Computational notebook: a minibinder against restriction endonuclease subunit S

The target is a bacterial restriction endonuclease subunit S, and the sequence used here may be only one domain of it.

Target sequence: MNEFKTIKEICDIVVDCPHSTPKWTSGGKIVIRNNNIKNGYIDLNNPSYTDEENFKKRIRRAIPQCGDVIITREAPMGEVGMIPENVECCLGQRMVLLRVNEKKCDRYYFLYCLQSRYVQHQISWSEGTGTTVSNLRIPHLEKIKIPYIPIEKQRKVASVIQCIEEKIEINKKINKNLAA

Starting binder sequence, 63 residues: MYLFAPFRLRADGAEAYLPVFQDDDGNLYFPLLFKNGDDYYEADIIVDDDDDNFTIRIRRRRR

Every structure here is computed, and each change in binding reflects how a structure prediction model rates that variant's interface, not a laboratory measurement.

The first design carries four mutations in the binder: Y17P in strand 2, L33I and F34L in strand 3, and D48N in strand 4. The model does not settle on a placement for the starting binder, so there are no reliable contacts to assign to Tyr17, Leu33, Phe34 or Asp48. L33I and F34L keep an oily side chain, D48N removes a negative charge, and Y17P puts a proline into a strand. The four-mutation variant looks like a worse binder than the starting design, by a plain margin, and none of the four is kept. The new side chains have no dependable placement either. Proline often disturbs strands, which may matter here, but the mutations came together and none can be singled out.

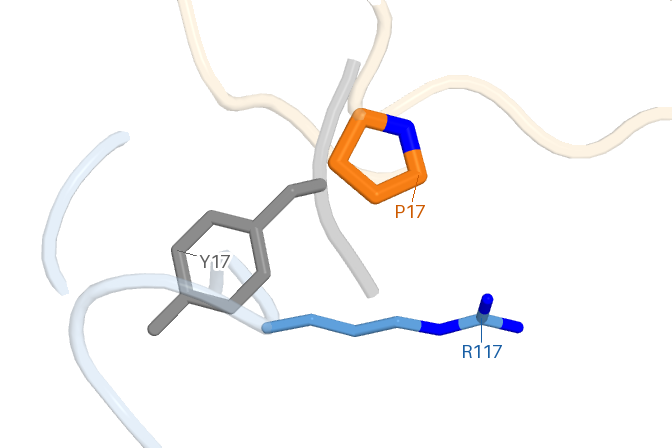
Y17P, with the old binder laid onto the new pose: the old side chain is gray, the new one orange, and the target's Arg117 blue. These views use one predicted model apiece and draw its polar contacts as dashes; the description keeps to bonds found in a majority of the models.

The second design makes a single change to the starting binder, F30M in strand 3. Phe30 has no trustworthy contacts yet, because the binder is still not placed with confidence. The mutation swaps a flat aromatic ring for a flexible chain that is also oily. In silico, F30M should lower affinity for the target, again plainly, and Phe30 stays. Met30 is no better placed than Phe30 was, so the contacts give no explanation for the drop.

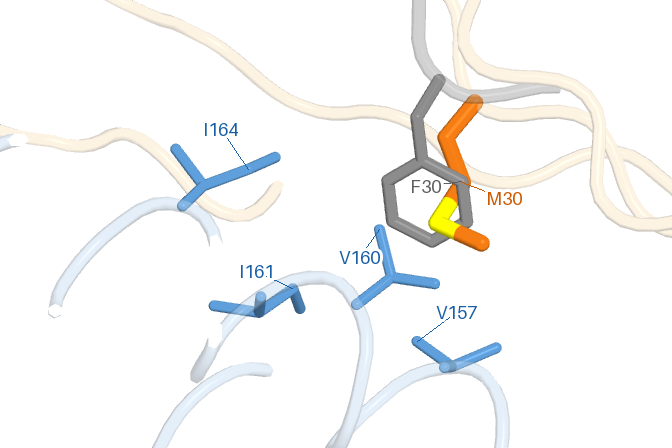
F30M in close-up, with Val157, Val160, Ile161 and Ile164 of the target.

The third design pairs R10Y, in a loop, with I45V, in strand 4. Neither Arg10 nor Ile45 has a reliable partner on the target at this stage. R10Y gives up a positive charge for an aromatic ring, while I45V only trims an oily side chain. With R10Y and I45V, the binder may well bind the target less avidly, a plain step down, and the starting design remains the working design. No confident contacts appear for Tyr10 or Val45. The loss cannot be divided between them or traced to a particular interaction.

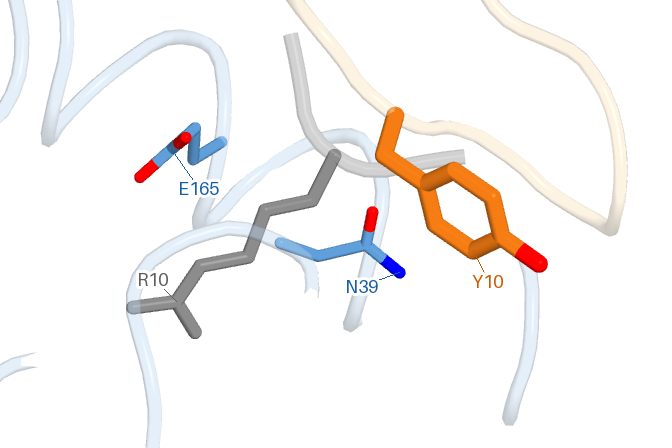
R10Y in close-up, with Asn39 and Glu165 of the target.

The fourth design carries P6Q in strand 1, near the start of the binder. Pro6 has no dependable contact to lose. Glutamine is polar, and it frees the backbone at this position from proline's ring. The P6Q variant looks like a far better binder than the starting design and becomes the working design. The model now places the binder with confidence. Gln6 forms a backbone-to-backbone hydrogen bond with the target's Arg117 and lies against that residue. A likely reason is that proline cannot take as full a part in backbone hydrogen bonding as other residues can.

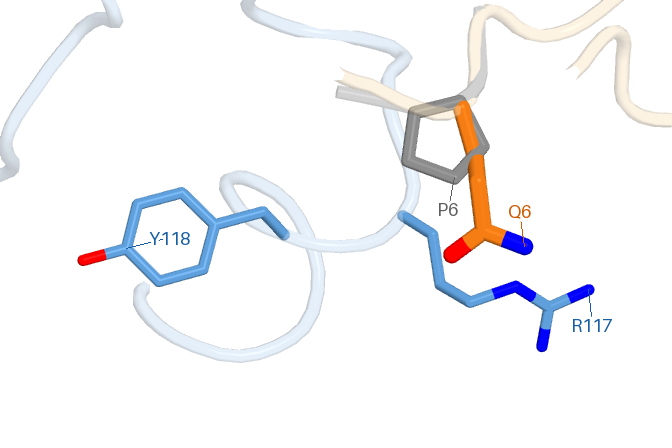
P6Q in close-up, with Arg117 and Tyr118 of the target.

The fifth design adds A5D, next door in strand 1. Ala5 makes no lasting contact with the target, so the mutation places a negatively charged, hydrogen-bonding side chain where there was only a methyl group. In silico, A5D should not alter affinity for the target appreciably, and Ala5 stays in the working design. Even so, the Asp5 side chain is modelled with hydrogen bonds to Ser116 and to the backbone of Tyr118. The binder's Phe7 also comes to rest on Ser116, and the backbone of Asp52 hydrogen-bonds to Lys156. The contacts do not explain why these additions bring no predicted gain.

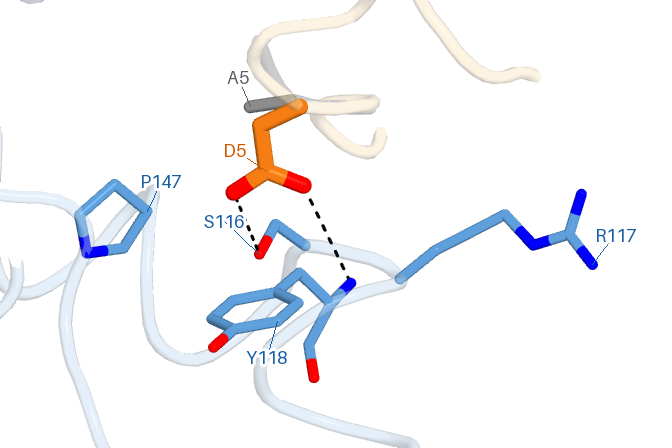
A5D in close-up, with Ser116, Arg117, Tyr118 and Pro147 of the target.

The sixth design combines Y2R and F4M in strand 1, R10A in a loop and L18F in strand 2. In the working design, Tyr2 only grazes Met1 of the target and Leu18 only grazes Ile164, while Phe4 sits against Pro147 and Ile149. Arg10 does much more. Its side chain hydrogen-bonds to Tyr41 and to the backbone of Asn39, its backbone hydrogen-bonds to Glu165, and it lies against all three residues. With these four mutations, the binder may well bind the target far less avidly, and none is carried forward. The confident placement is gone, so no new contacts can be read. R10A removes a long, charged, hydrogen-bonding side chain, which may contribute, but the other three changes share the result.

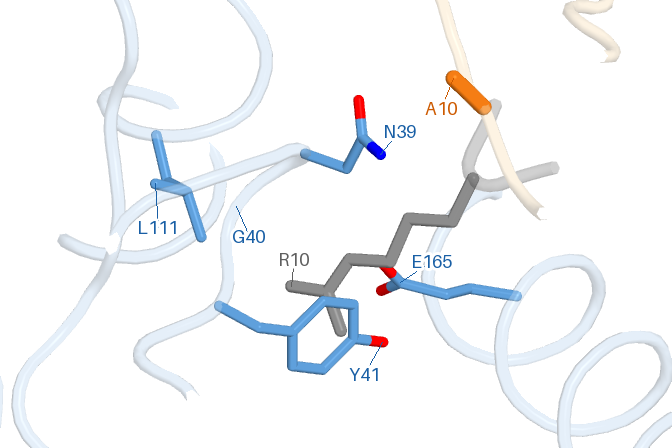
R10A in close-up, with Asn39, Gly40, Tyr41, Leu111 and Glu165 of the target.

The seventh design changes two loop aspartates, D12S and D50K. Asp12 forms a salt bridge with the target's Lys172, and the backbone of Asp50 hydrogen-bonds to Lys156. Serine is polar but uncharged, and lysine reverses the charge at position 50. The D12S and D50K variant looks like a far worse binder than the working design, which stays as it was. The model no longer places the binder confidently. Both mutations remove negative charge close to target lysines, which plausibly weakens the attraction, though the pair does not show which one matters more.

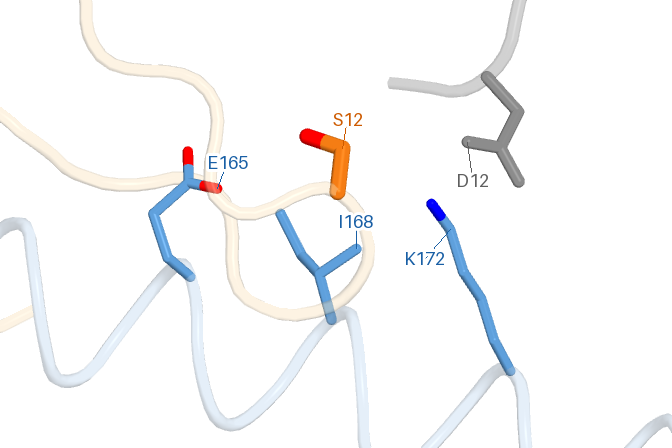
D12S, with the variant laid onto the earlier design's pose, and Glu165, Ile168 and Lys172 of the target.

The eighth design returns to position 30 in strand 3, this time with F30W. Now that the binder has a confident placement, Phe30 can be seen resting on Val157 and Val160, two oily residues on a target helix. Tryptophan is also aromatic, but larger. In silico, F30W should lower affinity for the target by a large amount, and Phe30 is retained. Trp30 still rests on the same two valines. Elsewhere, the binder's Arg8 loses its hydrogen bond to Asn39. The extra bulk may be poorly accommodated, but the listed contacts alone do not account for so large a fall.

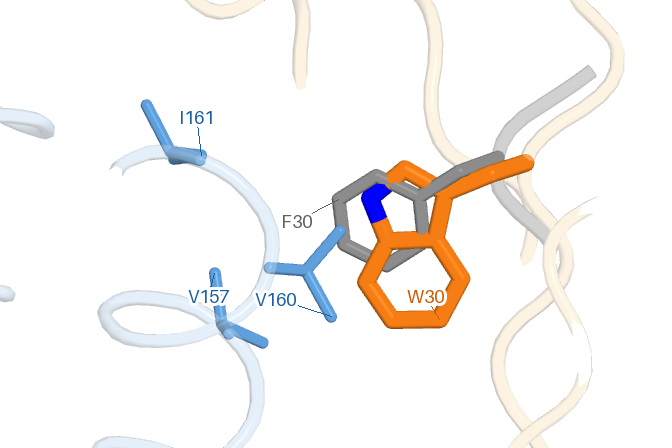
F30W in close-up, with Val157, Val160 and Ile161 of the target.

The ninth design carries R8K in strand 1, P31E in strand 3, A43Y in strand 4 and R60P in strand 5. Arg8 hydrogen-bonds to Asn39 and lies against Gln115, while Pro31, Ala43 and Arg60 have no lasting contact with the target. With these four mutations, the binder may well bind the target more avidly, by a plain margin, and all four enter the working design. Lys8 now only brushes Gln115, and the three other new residues still make no steady contact. Leu9 and Leu18 settle on Ile161, and Phe30 reaches Lys156. In exchange, Gln6 loses its backbone hydrogen bond and close packing with Arg117, and Tyr17 also leaves Arg117. The gain belongs to the group, and the contacts do not say which member brings it.

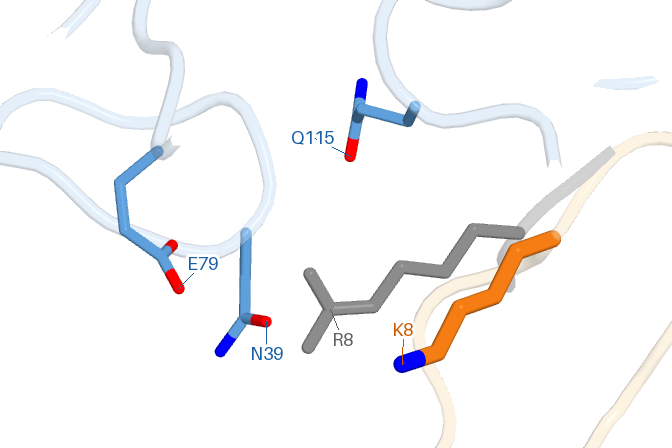
R8K in close-up, with Asn39, Glu79 and Gln115 of the target.

The tenth design carries L9Q in strand 1, D12Y in a loop, F30D in strand 3 and I58F in strand 5. Leu9 sits against Ile161 and Ile164, Asp12 keeps its salt bridge with Lys172, Phe30 covers Lys156, Val157 and Val160, and Ile58 only skims Lys167. The variant looks like a far worse binder than the working design, and all four mutations are dropped. No confident placement survives. L9Q and F30D put polar or charged groups against oily target residues, while D12Y removes a charge that faces a lysine. Any of these could plausibly hurt, but the design does not separate them.

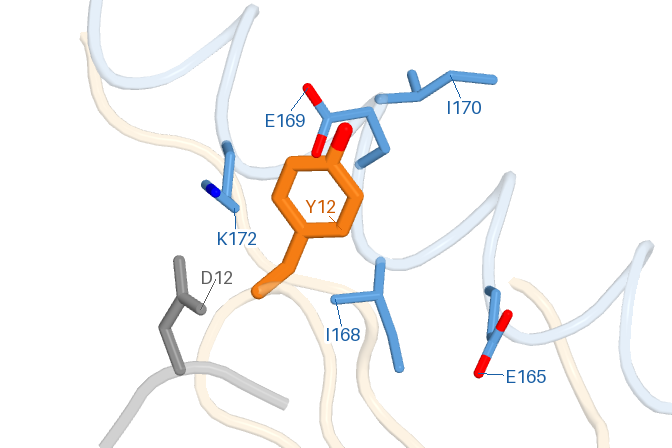
D12Y, with the variant laid onto the earlier design's pose, and Glu165, Ile168, Glu169, Ile170 and Lys172 of the target.

The eleventh design takes position 58 in strand 5 alone, with I58L. Ile58 touches Lys167 only lightly. Leucine has the same size and oily character but a different branching. In silico, I58L should not alter affinity for the target to any clear degree, and Ile58 stays for now. Leu58 makes light contact with Ile164 instead, and the binder's Ile45 settles on Val160. An exchange between two such similar side chains may simply be too mild to register here.

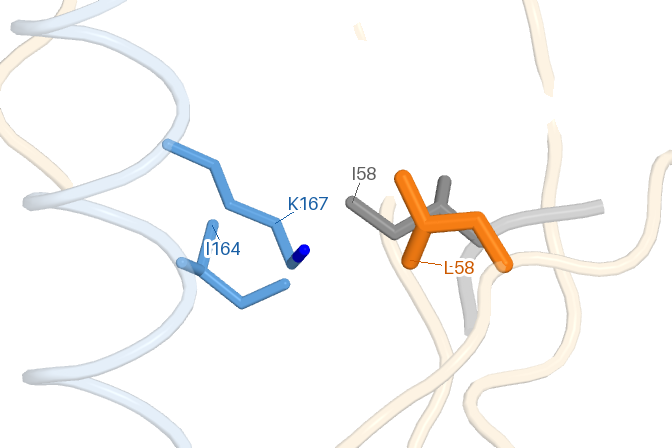
I58L in close-up, with Ile164 and Lys167 of the target.

The twelfth design carries Y2E, at the start of strand 1. Tyr2 rests on the target's Met1. Glutamate replaces its aromatic ring with a shorter, negatively charged chain. With Y2E, the binder may well bind the target about as before, and Tyr2 is kept. Glu2 gives up Met1 and makes only slight contact with Asn2. Losing the tyrosine's packing has little predicted cost, which suggests that this edge of the interface contributes modestly.

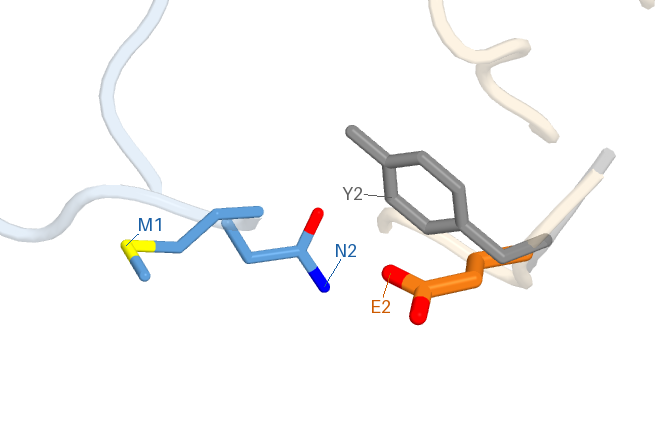
Y2E in close-up, with Met1 and Asn2 of the target.

The thirteenth design carries Q6M in strand 1. In the present working design, Gln6 has only light contact with Ser116 and Arg117. Methionine is similar in length but oily instead of polar. The Q6M variant looks like neither a clearly better nor a clearly worse binder than the working design, so Gln6 stays. Met6 touches the same two residues just as lightly. The unchanged contacts fit the unchanged prediction, and the polar end of glutamine seems to count for little here.

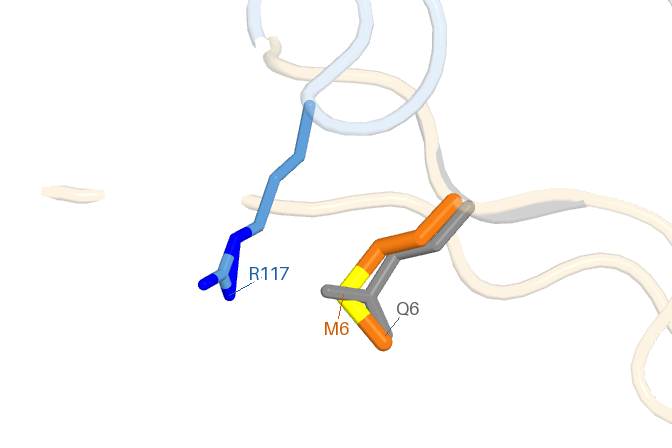
Q6M in close-up, with Arg117 of the target.

The fourteenth design tries A5D again, now in a binder that also contains R8K, P31E, A43Y and R60P. Ala5 still has no steady partner on the target. In silico, A5D should raise affinity for the target plainly in this setting, and Asp5 joins the working design. Its side chain hydrogen-bonds to Ser116 and to the backbone of Tyr118, as it did in the earlier attempt. This time Gln6 also regains its backbone hydrogen bond with Arg117, and Phe7 packs against Ser116. The same mutation made no clear difference before, so its predicted value appears to depend on the rest of the binder.

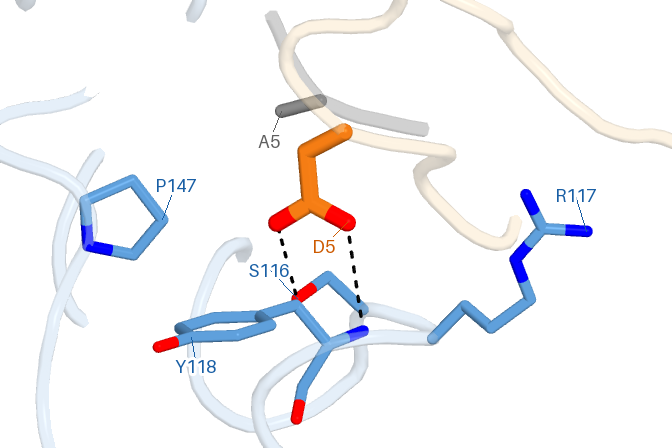
A5D in the newer background, with Ser116, Arg117, Tyr118 and Pro147 of the target.

The fifteenth design carries F7V in strand 1. Phe7 is nestled among Tyr112, Cys113, Ser116, Val157 and Ile161 of the target. Valine is oily too, but much smaller and without a ring. With F7V, the binder may well bind the target far less avidly, and Phe7 is retained. The confident placement disappears, leaving no contacts to read for Val7. The likely reason is size: valine cannot fill the space that phenylalanine occupies among so many neighbors.

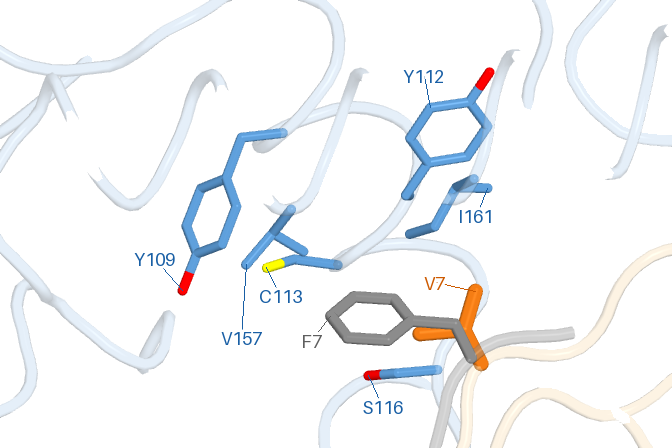
F7V in close-up, with Tyr109, Tyr112, Cys113, Ser116, Val157 and Ile161 of the target.

The sixteenth design pairs I56V with I58L, both in strand 5. Ile56 packs against Cys163, Ile164 and Lys167, while Ile58 has only a light touch on Lys167. The I56V and I58L variant looks like a better binder than the working design, by a plain margin, and both mutations are carried forward. Val56 keeps all three neighbors and its backbone gains a hydrogen bond to Lys167. Leu58 now sits firmly on Ile164 and Leu178. Leu9 also reaches Ile164, though Leu18 leaves Val160. I58L alone made no clear difference in an earlier background, so the gain may come from I56V, from the pairing or from the changed surroundings.

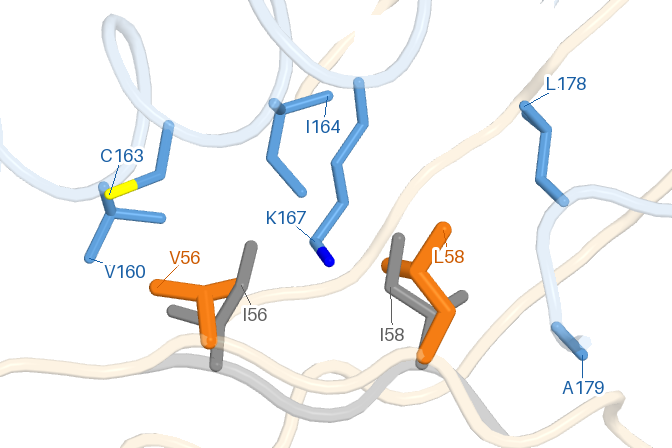
I56V and I58L in close-up, with Val160, Cys163, Ile164, Lys167, Leu178 and Ala179 of the target.

The seventeenth design carries F30Y in strand 3. Phe30 lies over Lys156, Val157 and Val160. Tyrosine keeps the ring and adds a polar hydroxyl. In silico, F30Y should not alter affinity for the target noticeably, and Phe30 stays. Tyr30 holds on to the two valines but not Lys156. Tyr2 gains Met1 and Asp49 gains Lys156, while Asp12 loses its salt bridge with Lys172, Ile45 leaves Val160 and Val47 leaves Lys156. Keeping the aromatic ring over the valines may be why the prediction holds steady despite this reshuffling.

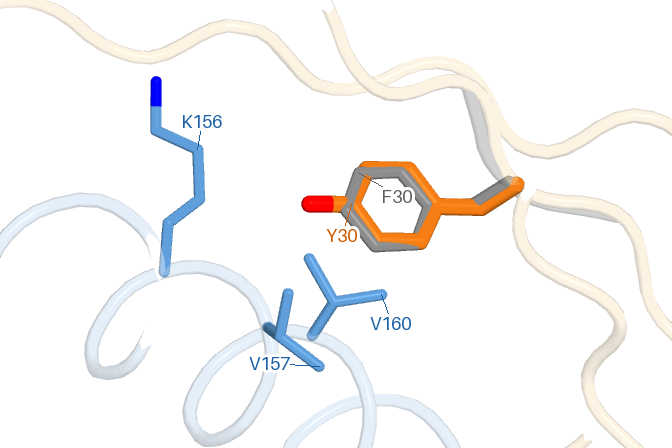
F30Y in close-up, with Lys156, Val157 and Val160 of the target.

The best design overall is therefore the one reached with I56V and I58L. It differs from the starting binder by A5D, P6Q, R8K, P31E, A43Y, I56V, I58L and R60P, and it is predicted to bind far better than that start.

Final binder sequence: MYLFDQFKLRADGAEAYLPVFQDDDGNLYFELLFKNGDDYYEYDIIVDDDDDNFTVRLRPRRR

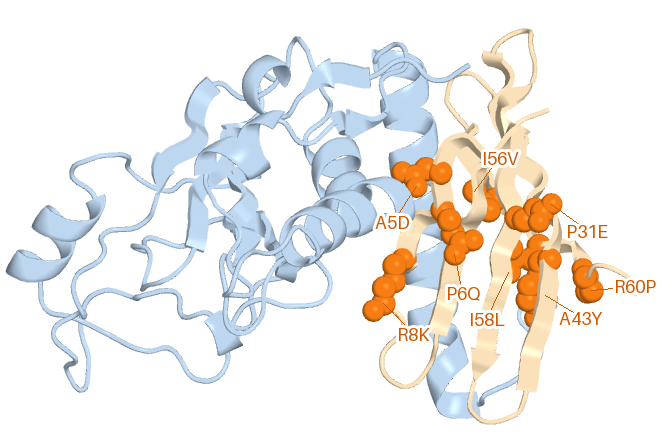
The whole final complex, with the target in pale blue, the binder in pale orange, and the side chains that differ from the start as orange spheres.

Taken together, the predictions favor a binder that covers the oily face of the target around Val157, Val160, Ile161 and Ile164. Position 7 carries much of this, and it favors a full-sized phenylalanine over valine. Position 30 favors phenylalanine, with tyrosine about as good; methionine and tryptophan both look worse, and aspartate appeared only in a group that failed badly. Leu9, Val56 and Leu58 add oily contacts, with leucine and isoleucine about equal at position 58 when exchanged alone.

Along strand 1, position 6 favors a residue other than proline, and glutamine and methionine look equivalent there. Aspartate at position 5 suits Ser116 and the backbone of Tyr118, although its benefit shows only in the later background. At the loops, the contacts favor keeping Arg10 near Tyr41 and Glu165, and a negative charge at position 12 facing Lys172. Both lessons are tentative, since every replacement at these positions came with other mutations. The clearest things to avoid are proline at position 6, a shrunken side chain at position 7 and extra bulk at position 30.